# Fitting an antibody to a HicA toxin

A surface that mixes charged and oily groups poses a chemical problem: a binder must cover the oily parts while making up for the water it strips from the charges. This site on a bacterial type II toxin-antitoxin system HicA family toxin mixes both across helices, strands and loops. The binder is an antibody Fv.

Target sequence: MSGHHPPLSCAQVKSILKKLGFEPQPQKGTSHEHWKKRENGQLFKVTVDCPKQPFSHDLIRYMARQAGVTVKQFYDALRD

Starting design: VH: QVQLQESGPGLVKPSQTLSLTCSFSGFSINSGYIQVGWIRQPSGKGLEWLAYIFTNDVITYNPSLKSRLTISKDTSKNQVSLKITSVTAADTAVYFCARLGLRGIDYWGQGTLVTVSS VL: DIQMTQSTSSLSASVGDRVTITCRASQRIDDELAWYQQKPGKAVKLLIYYASKLYSGVPSRFSGSGSGTDYTLTISSLQQEDFATYFCQQSYSQPYTFGQGTKLEIK

All structures and binding outcomes here are computed and would need testing at the bench. Numbering is sequential along each chain, with binder residues labelled heavy or light.

## 1. Light Tyr92 to Pro

Light Tyr92, in CDR-L3, rests against target Thr70. Is proline predicted to be a neutral change?

Result: No, it is very detrimental. The mutant cannot be placed reliably on the target, so contacts offer no explanation. Tyrosine stays.

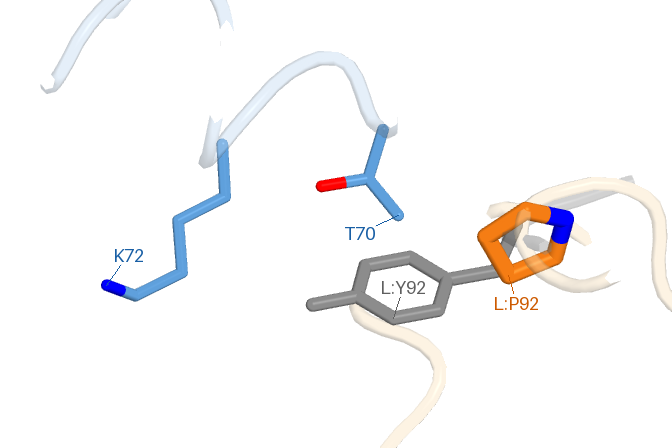
Light Tyr92 to Pro, overlaid on the earlier pose near target Thr70 and Lys72, with the old side chain gray, the new one orange and target residues blue. Each close-up shows one of several predicted models, with close polar atoms joined by dashes; only those that persist from model to model count as bonds in the text.

## 2. Heavy Tyr33 to Glu

Heavy Tyr33, in CDR-H1, lies against target Leu59 and Tyr62. Is glutamate a gain, a loss or a wash?

Result: A large predicted loss, with no dependable bound structure. The starting design may rely on this ring to cover the helix, and it is retained.

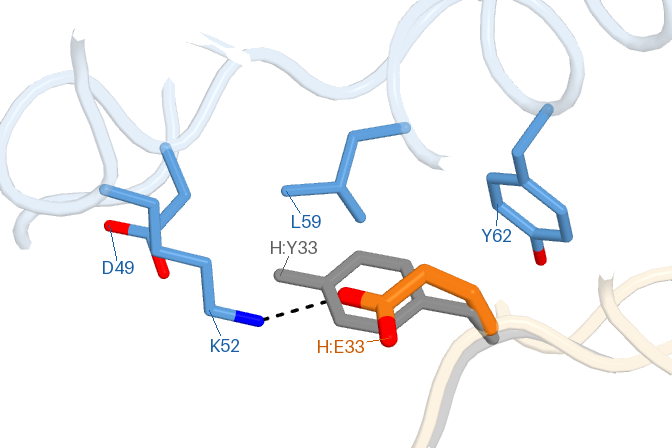
Heavy Tyr33 to Glu, with target Asp49, Lys52, Leu59 and Tyr62.

## 3. Light Tyr50 to Asp

Light Tyr50, in CDR-L2, hydrogen-bonds to target Asp58 and leans on target Arg61. Does the aspartate mutant outperform the best design so far?

Result: No, it is predicted to underperform and is dropped. Aspartate forms a salt bridge with target Arg61 but sits near target Asp58, and light Glu32 stops packing against the arginine. Repulsion between the aspartates probably outweighs the new bridge.

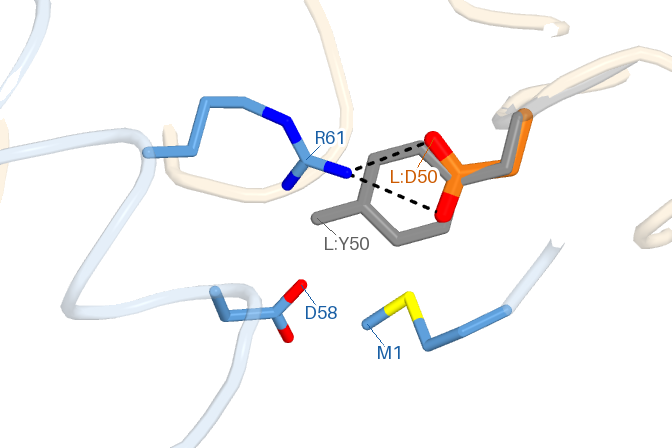
Light Tyr50 to Asp, with target Asp58 and Arg61.

## 4. Heavy Val58 to Met

Heavy Val58, in CDR-H2, touches Lys45 on a target strand. Could methionine weaken the interaction?

Result: Unlikely; it is predicted to strengthen it. Methionine keeps that contact and also reaches target Phe44 and Gln66, suggesting that its longer, flexible side chain covers surface that valine cannot. The edit is carried forward.

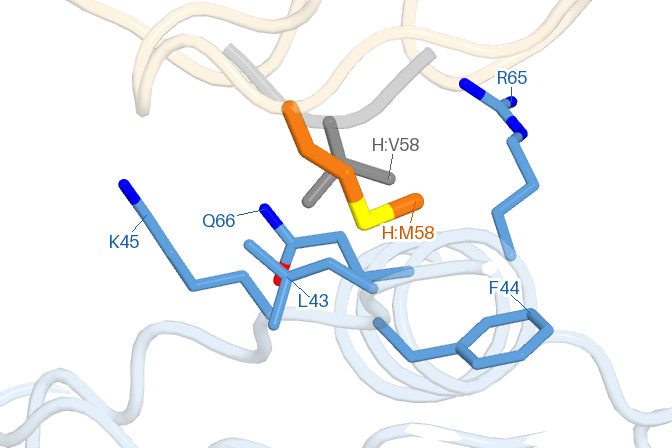
Heavy Val58 to Met, with target Phe44, Lys45 and Gln66.

## 5. Heavy Thr55 to Leu

Heavy Thr55, in CDR-H2, only grazes target Tyr62. What is the verdict on leucine?

Result: Unfavorable, with much weaker predicted binding. Leucine finds no lasting contact, and the backbone of heavy Ile34 loses its hydrogen bond to target Tyr62. The bulkier side chain may disturb the neighboring loop, so threonine stays.

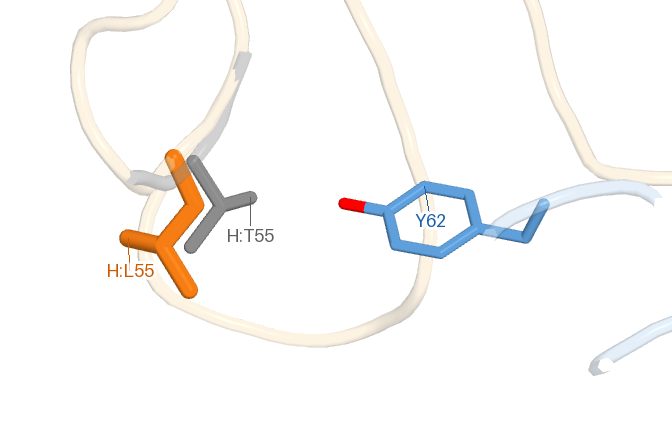
Heavy Thr55 to Leu, with target Tyr62.

## 6. Heavy Gln35 to Glu

Heavy Gln35, in CDR-H1, hydrogen-bonds to target Arg65. Is glutamate neutral for binding?

Result: No, it is predicted to be beneficial and is kept. The hydrogen bond becomes a salt bridge. Adding a complementary charge with little change in shape apparently outweighs a lost hydrogen bond from the heavy Leu102 backbone to the same arginine.

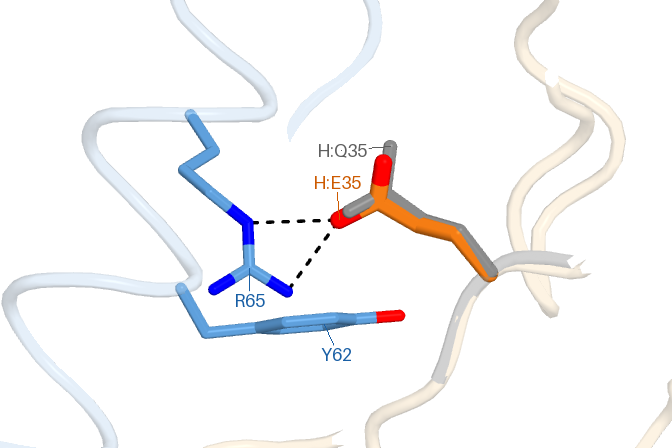
Heavy Gln35 to Glu, with target Tyr62 and Arg65.

## 7. Light Gln94 to Leu

Light Gln94, in CDR-L3, hydrogen-bonds to the backbone of target Arg65. Does leucine bring a gain, a loss or a wash?

Result: A predicted wash, so glutamine stays. Leucine makes no steady contact, and light Glu32, Tyr50 and Tyr96 lose interactions with the target helix. The contacts do not explain why this costs so little.

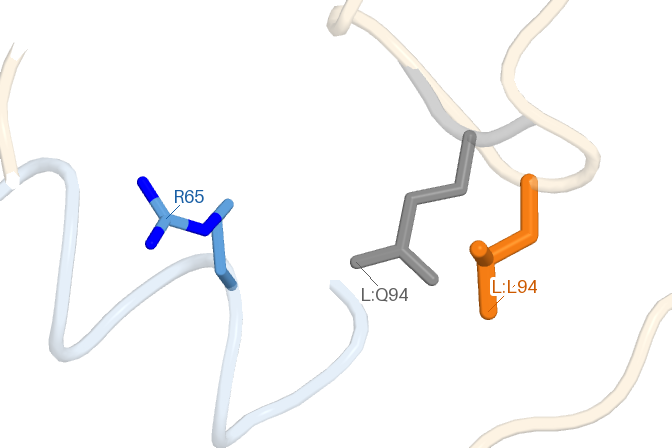
Light Gln94 to Leu, with target Arg65.

## 8. Light Ala51 to Glu

Light Ala51, in CDR-L2, has no persistent contact with the target. Does the glutamate mutant beat the best design so far?

Result: No, predicted binding is on par, and alanine stays. Glutamate does not engage the target either, so its charge presumably has little to act on.

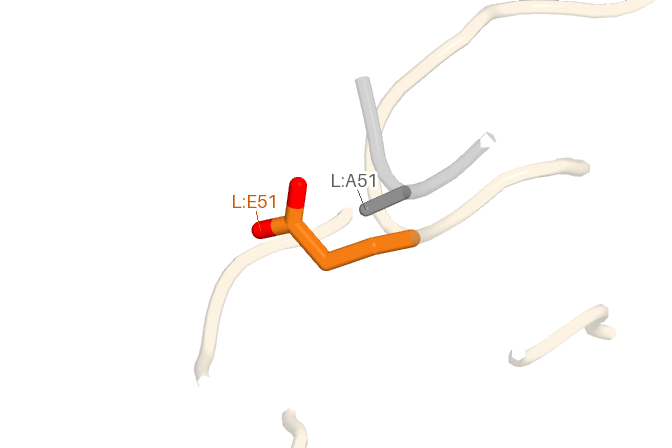
Light Ala51 to Glu, with no target residue near enough to draw.

## 9. Heavy Glu35 to Ile, heavy Leu100 to Tyr, light Tyr96 to Arg

All three old residues meet target Arg65: heavy Glu35 through its salt bridge, heavy Leu100 (CDR-H3) and light Tyr96 (CDR-L3) through packing. Could these edits weaken the interaction?

Result: Yes, it is predicted to weaken greatly, and none is kept. Heavy Ile35 touches target Tyr62 but cannot form the bridge, heavy Tyr100 only brushes target Arg65, and light Arg96 presses a positive charge against that arginine. Light Gln94 also loses its hydrogen bond. Trading attraction for repulsion is a plausible cause, though no edit is isolated.

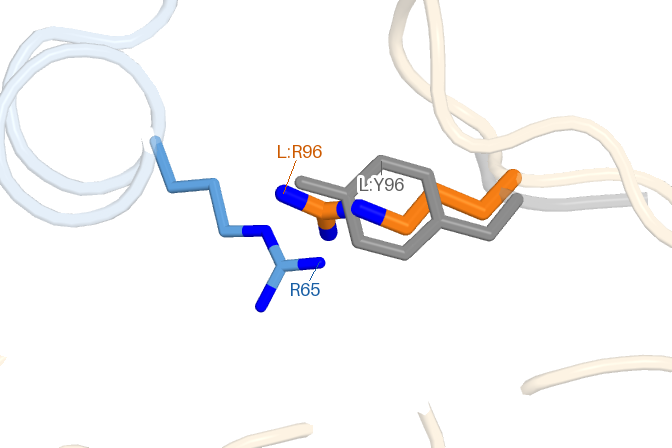
Light Tyr96 to Arg, with target Arg65.

## 10. Heavy Tyr33 to Glu, heavy Glu35 to Asp, heavy Leu102 to Ala

Heavy Tyr33 now hydrogen-bonds to target Asp49 besides covering target Leu59 and Tyr62. Heavy Glu35 pairs with target Arg65, and heavy Leu102, in CDR-H3, lies across target Asp58, Leu59 and Tyr62. What is the verdict on this combination?

Result: Unfavorable, with weaker predicted binding, so it is set aside. Heavy Glu33 keeps the packing partners and bridges to target Lys52, while heavy Asp35 keeps the salt bridge and hydrogen-bonds to target Tyr62. Heavy Ala102 gains a backbone hydrogen bond to target Arg61 but no longer reaches target Leu59 or Tyr62. The new polar contacts may not repay the lost nonpolar cover.

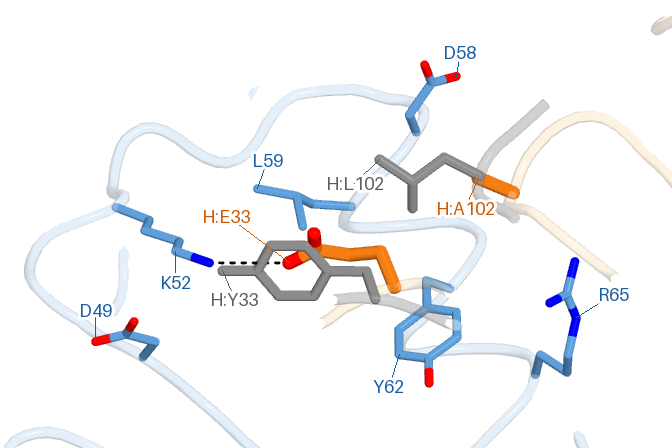
Heavy Tyr33 to Glu and heavy Leu102 to Ala, with target Lys52, Asp58, Leu59 and Tyr62.

## 11. Heavy Leu100 to Glu, light Tyr92 to Pro, light Gln94 to Leu

Heavy Leu100 sits against target Arg65, light Gln94 hydrogen-bonds to that arginine's backbone, and light Tyr92 touches target Thr70. Are these edits neutral together?

Result: No, they are predicted to be beneficial, and all three are carried forward. Heavy Glu100 adds a salt bridge to target Arg65, light Pro92 fits against target Arg65, Val69 and Thr70, and light Leu94 reaches target Gln42 and Phe44. Among other shifts, heavy Thr55 gains a backbone hydrogen bond to target Tyr62, heavy Thr60 meets target Gln42, and heavy Arg103 loses its bridge to target Asp58.

Singly, in earlier designs, the proline was very harmful and the leucine neutral. Their effects therefore seem to depend on their surroundings, and no one edit can take the credit.

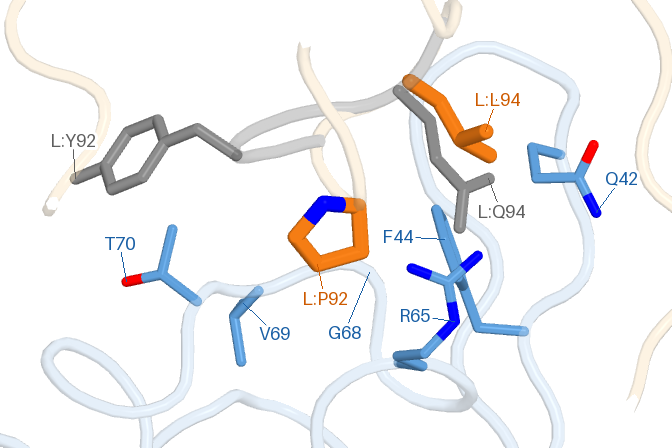
Light Tyr92 to Pro and light Gln94 to Leu, with the old binder overlaid on the new pose near target Gln42, Phe44, Arg65, Val69 and Thr70.

## 12. Heavy Tyr33 to Glu

In the best design so far, heavy Tyr33 covers target Asp58, Leu59 and Tyr62. Is glutamate here a gain, a loss or a wash?

Result: A predicted wash, and tyrosine stays. Glutamate still lies against target Leu59 and Tyr62. The same edit badly hurt the starting design, so contacts gained since may have reduced dependence on the ring.

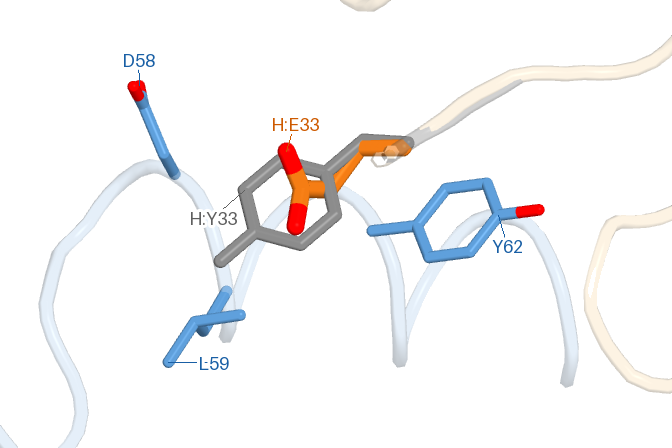
Heavy Tyr33 to Glu, with target Asp58, Leu59 and Tyr62.

## 13. Heavy Met58 to His

Heavy Met58 nestles against target Phe44, Lys45 and Gln66. Does the histidine mutant outperform the best design so far?

Result: No, it is predicted to underperform, and methionine stays. Histidine keeps those partners and hydrogen-bonds to the backbones of target Lys45 and Gln66. Other contacts shift both ways: heavy Glu100 gains a bridge to target Arg61, for example, while heavy Thr55 loses its backbone bond to target Tyr62. A rigid, polar ring may fit less comfortably, but the contacts do not settle it.

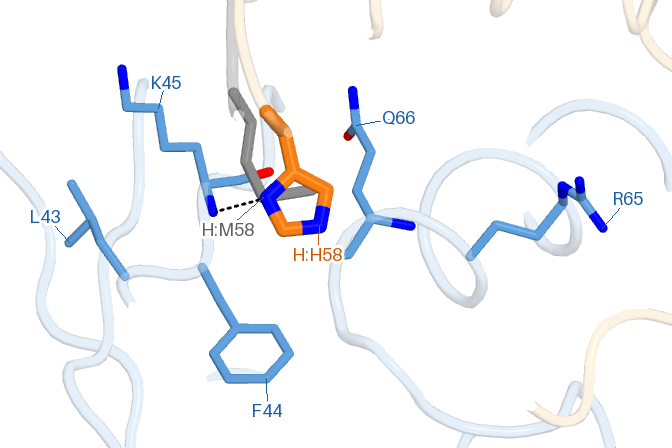
Heavy Met58 to His, with target Phe44, Lys45 and Gln66.

## 14. Heavy Tyr33 to Ile, heavy Ile59 to Asn, heavy Leu102 to His

Heavy Tyr33 and Leu102 together cover target Asp58, Leu59, Arg61 and Tyr62. The backbone of heavy Ile59, in CDR-H2, hydrogen-bonds to target Gln42. Could these edits weaken binding?

Result: Yes, the predicted loss is large, and all are discarded. No trustworthy bound structure emerges. Disrupted helix packing is possible, but the blame cannot be apportioned.

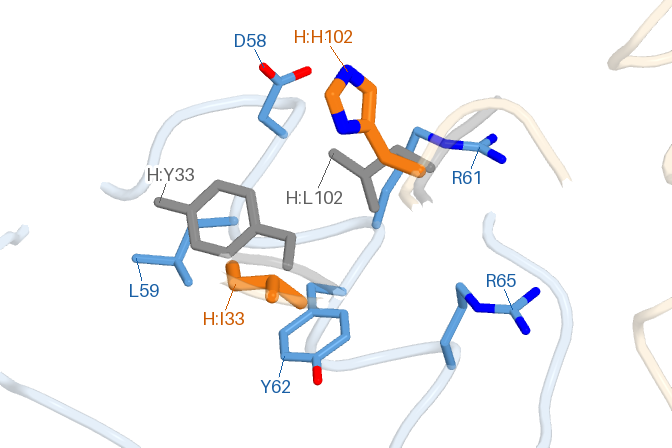
Heavy Leu102 to His and heavy Tyr33 to Ile, overlaid on the earlier pose near target Asp58, Leu59, Arg61 and Tyr62.

## 15. Light Tyr50 to Val

Light Tyr50 now contacts only target Arg61. What is the verdict on valine?

Result: Indifferent, with no real change in predicted binding, so tyrosine stays. Valine scarcely reaches the arginine, suggesting that the ring's packing adds little in this design.

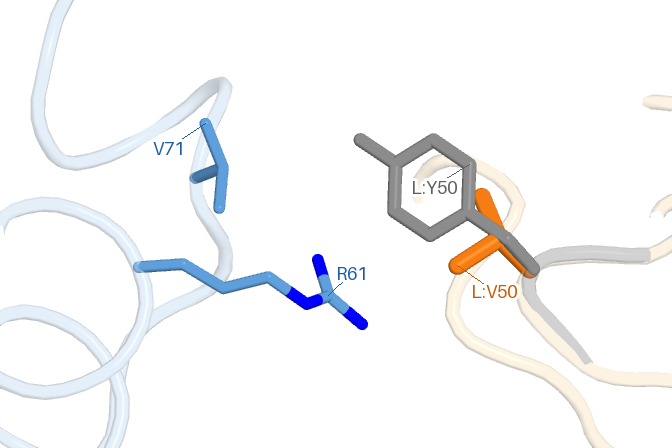
Light Tyr50 to Val, with target Arg61 and Val71.

## What this target wants

Mutant 11 is the best design overall, with a confidently modelled interface and far better predicted binding than the start. It carries heavy Gln35 to Glu, Val58 to Met and Leu100 to Glu, plus light Tyr92 to Pro and Gln94 to Leu.

Final design: VH: QVQLQESGPGLVKPSQTLSLTCSFSGFSINSGYIEVGWIRQPSGKGLEWLAYIFTNDMITYNPSLKSRLTISKDTSKNQVSLKITSVTAADTAVYFCAREGLRGIDYWGQGTLVTVSS VL: DIQMTQSTSSLSASVGDRVTITCRASQRIDDELAWYQQKPGKAVKLLIYYASKLYSGVPSRFSGSGSGTDYTLTISSLQQEDFATYFCQQSPSLPYTFGQGTKLEIK

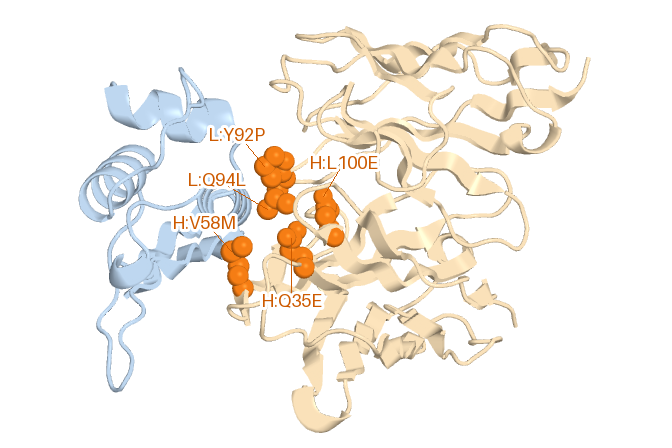
The final complex, with the target pale blue, the binder pale orange and side chains that differ from the start as orange spheres.

The predictions favor acidic partners for target Arg65, at heavy 35 and, within a combination, heavy 100. That combination includes light Pro92 against the loop around target Thr70 and light Leu94 against target Phe44. They also favor a flexible, nonpolar methionine at heavy 58, over valine or histidine. Around target Tyr62, they support keeping a small, polar threonine at heavy 55 and probably leucine at heavy 102, while the ring at heavy 33 matters less in the improved interface.

The predictions argue against an acid at light 50 near target Asp58, against leucine at heavy 55, and against stripping target Arg65 of its acidic partner while placing a positive charge beside it.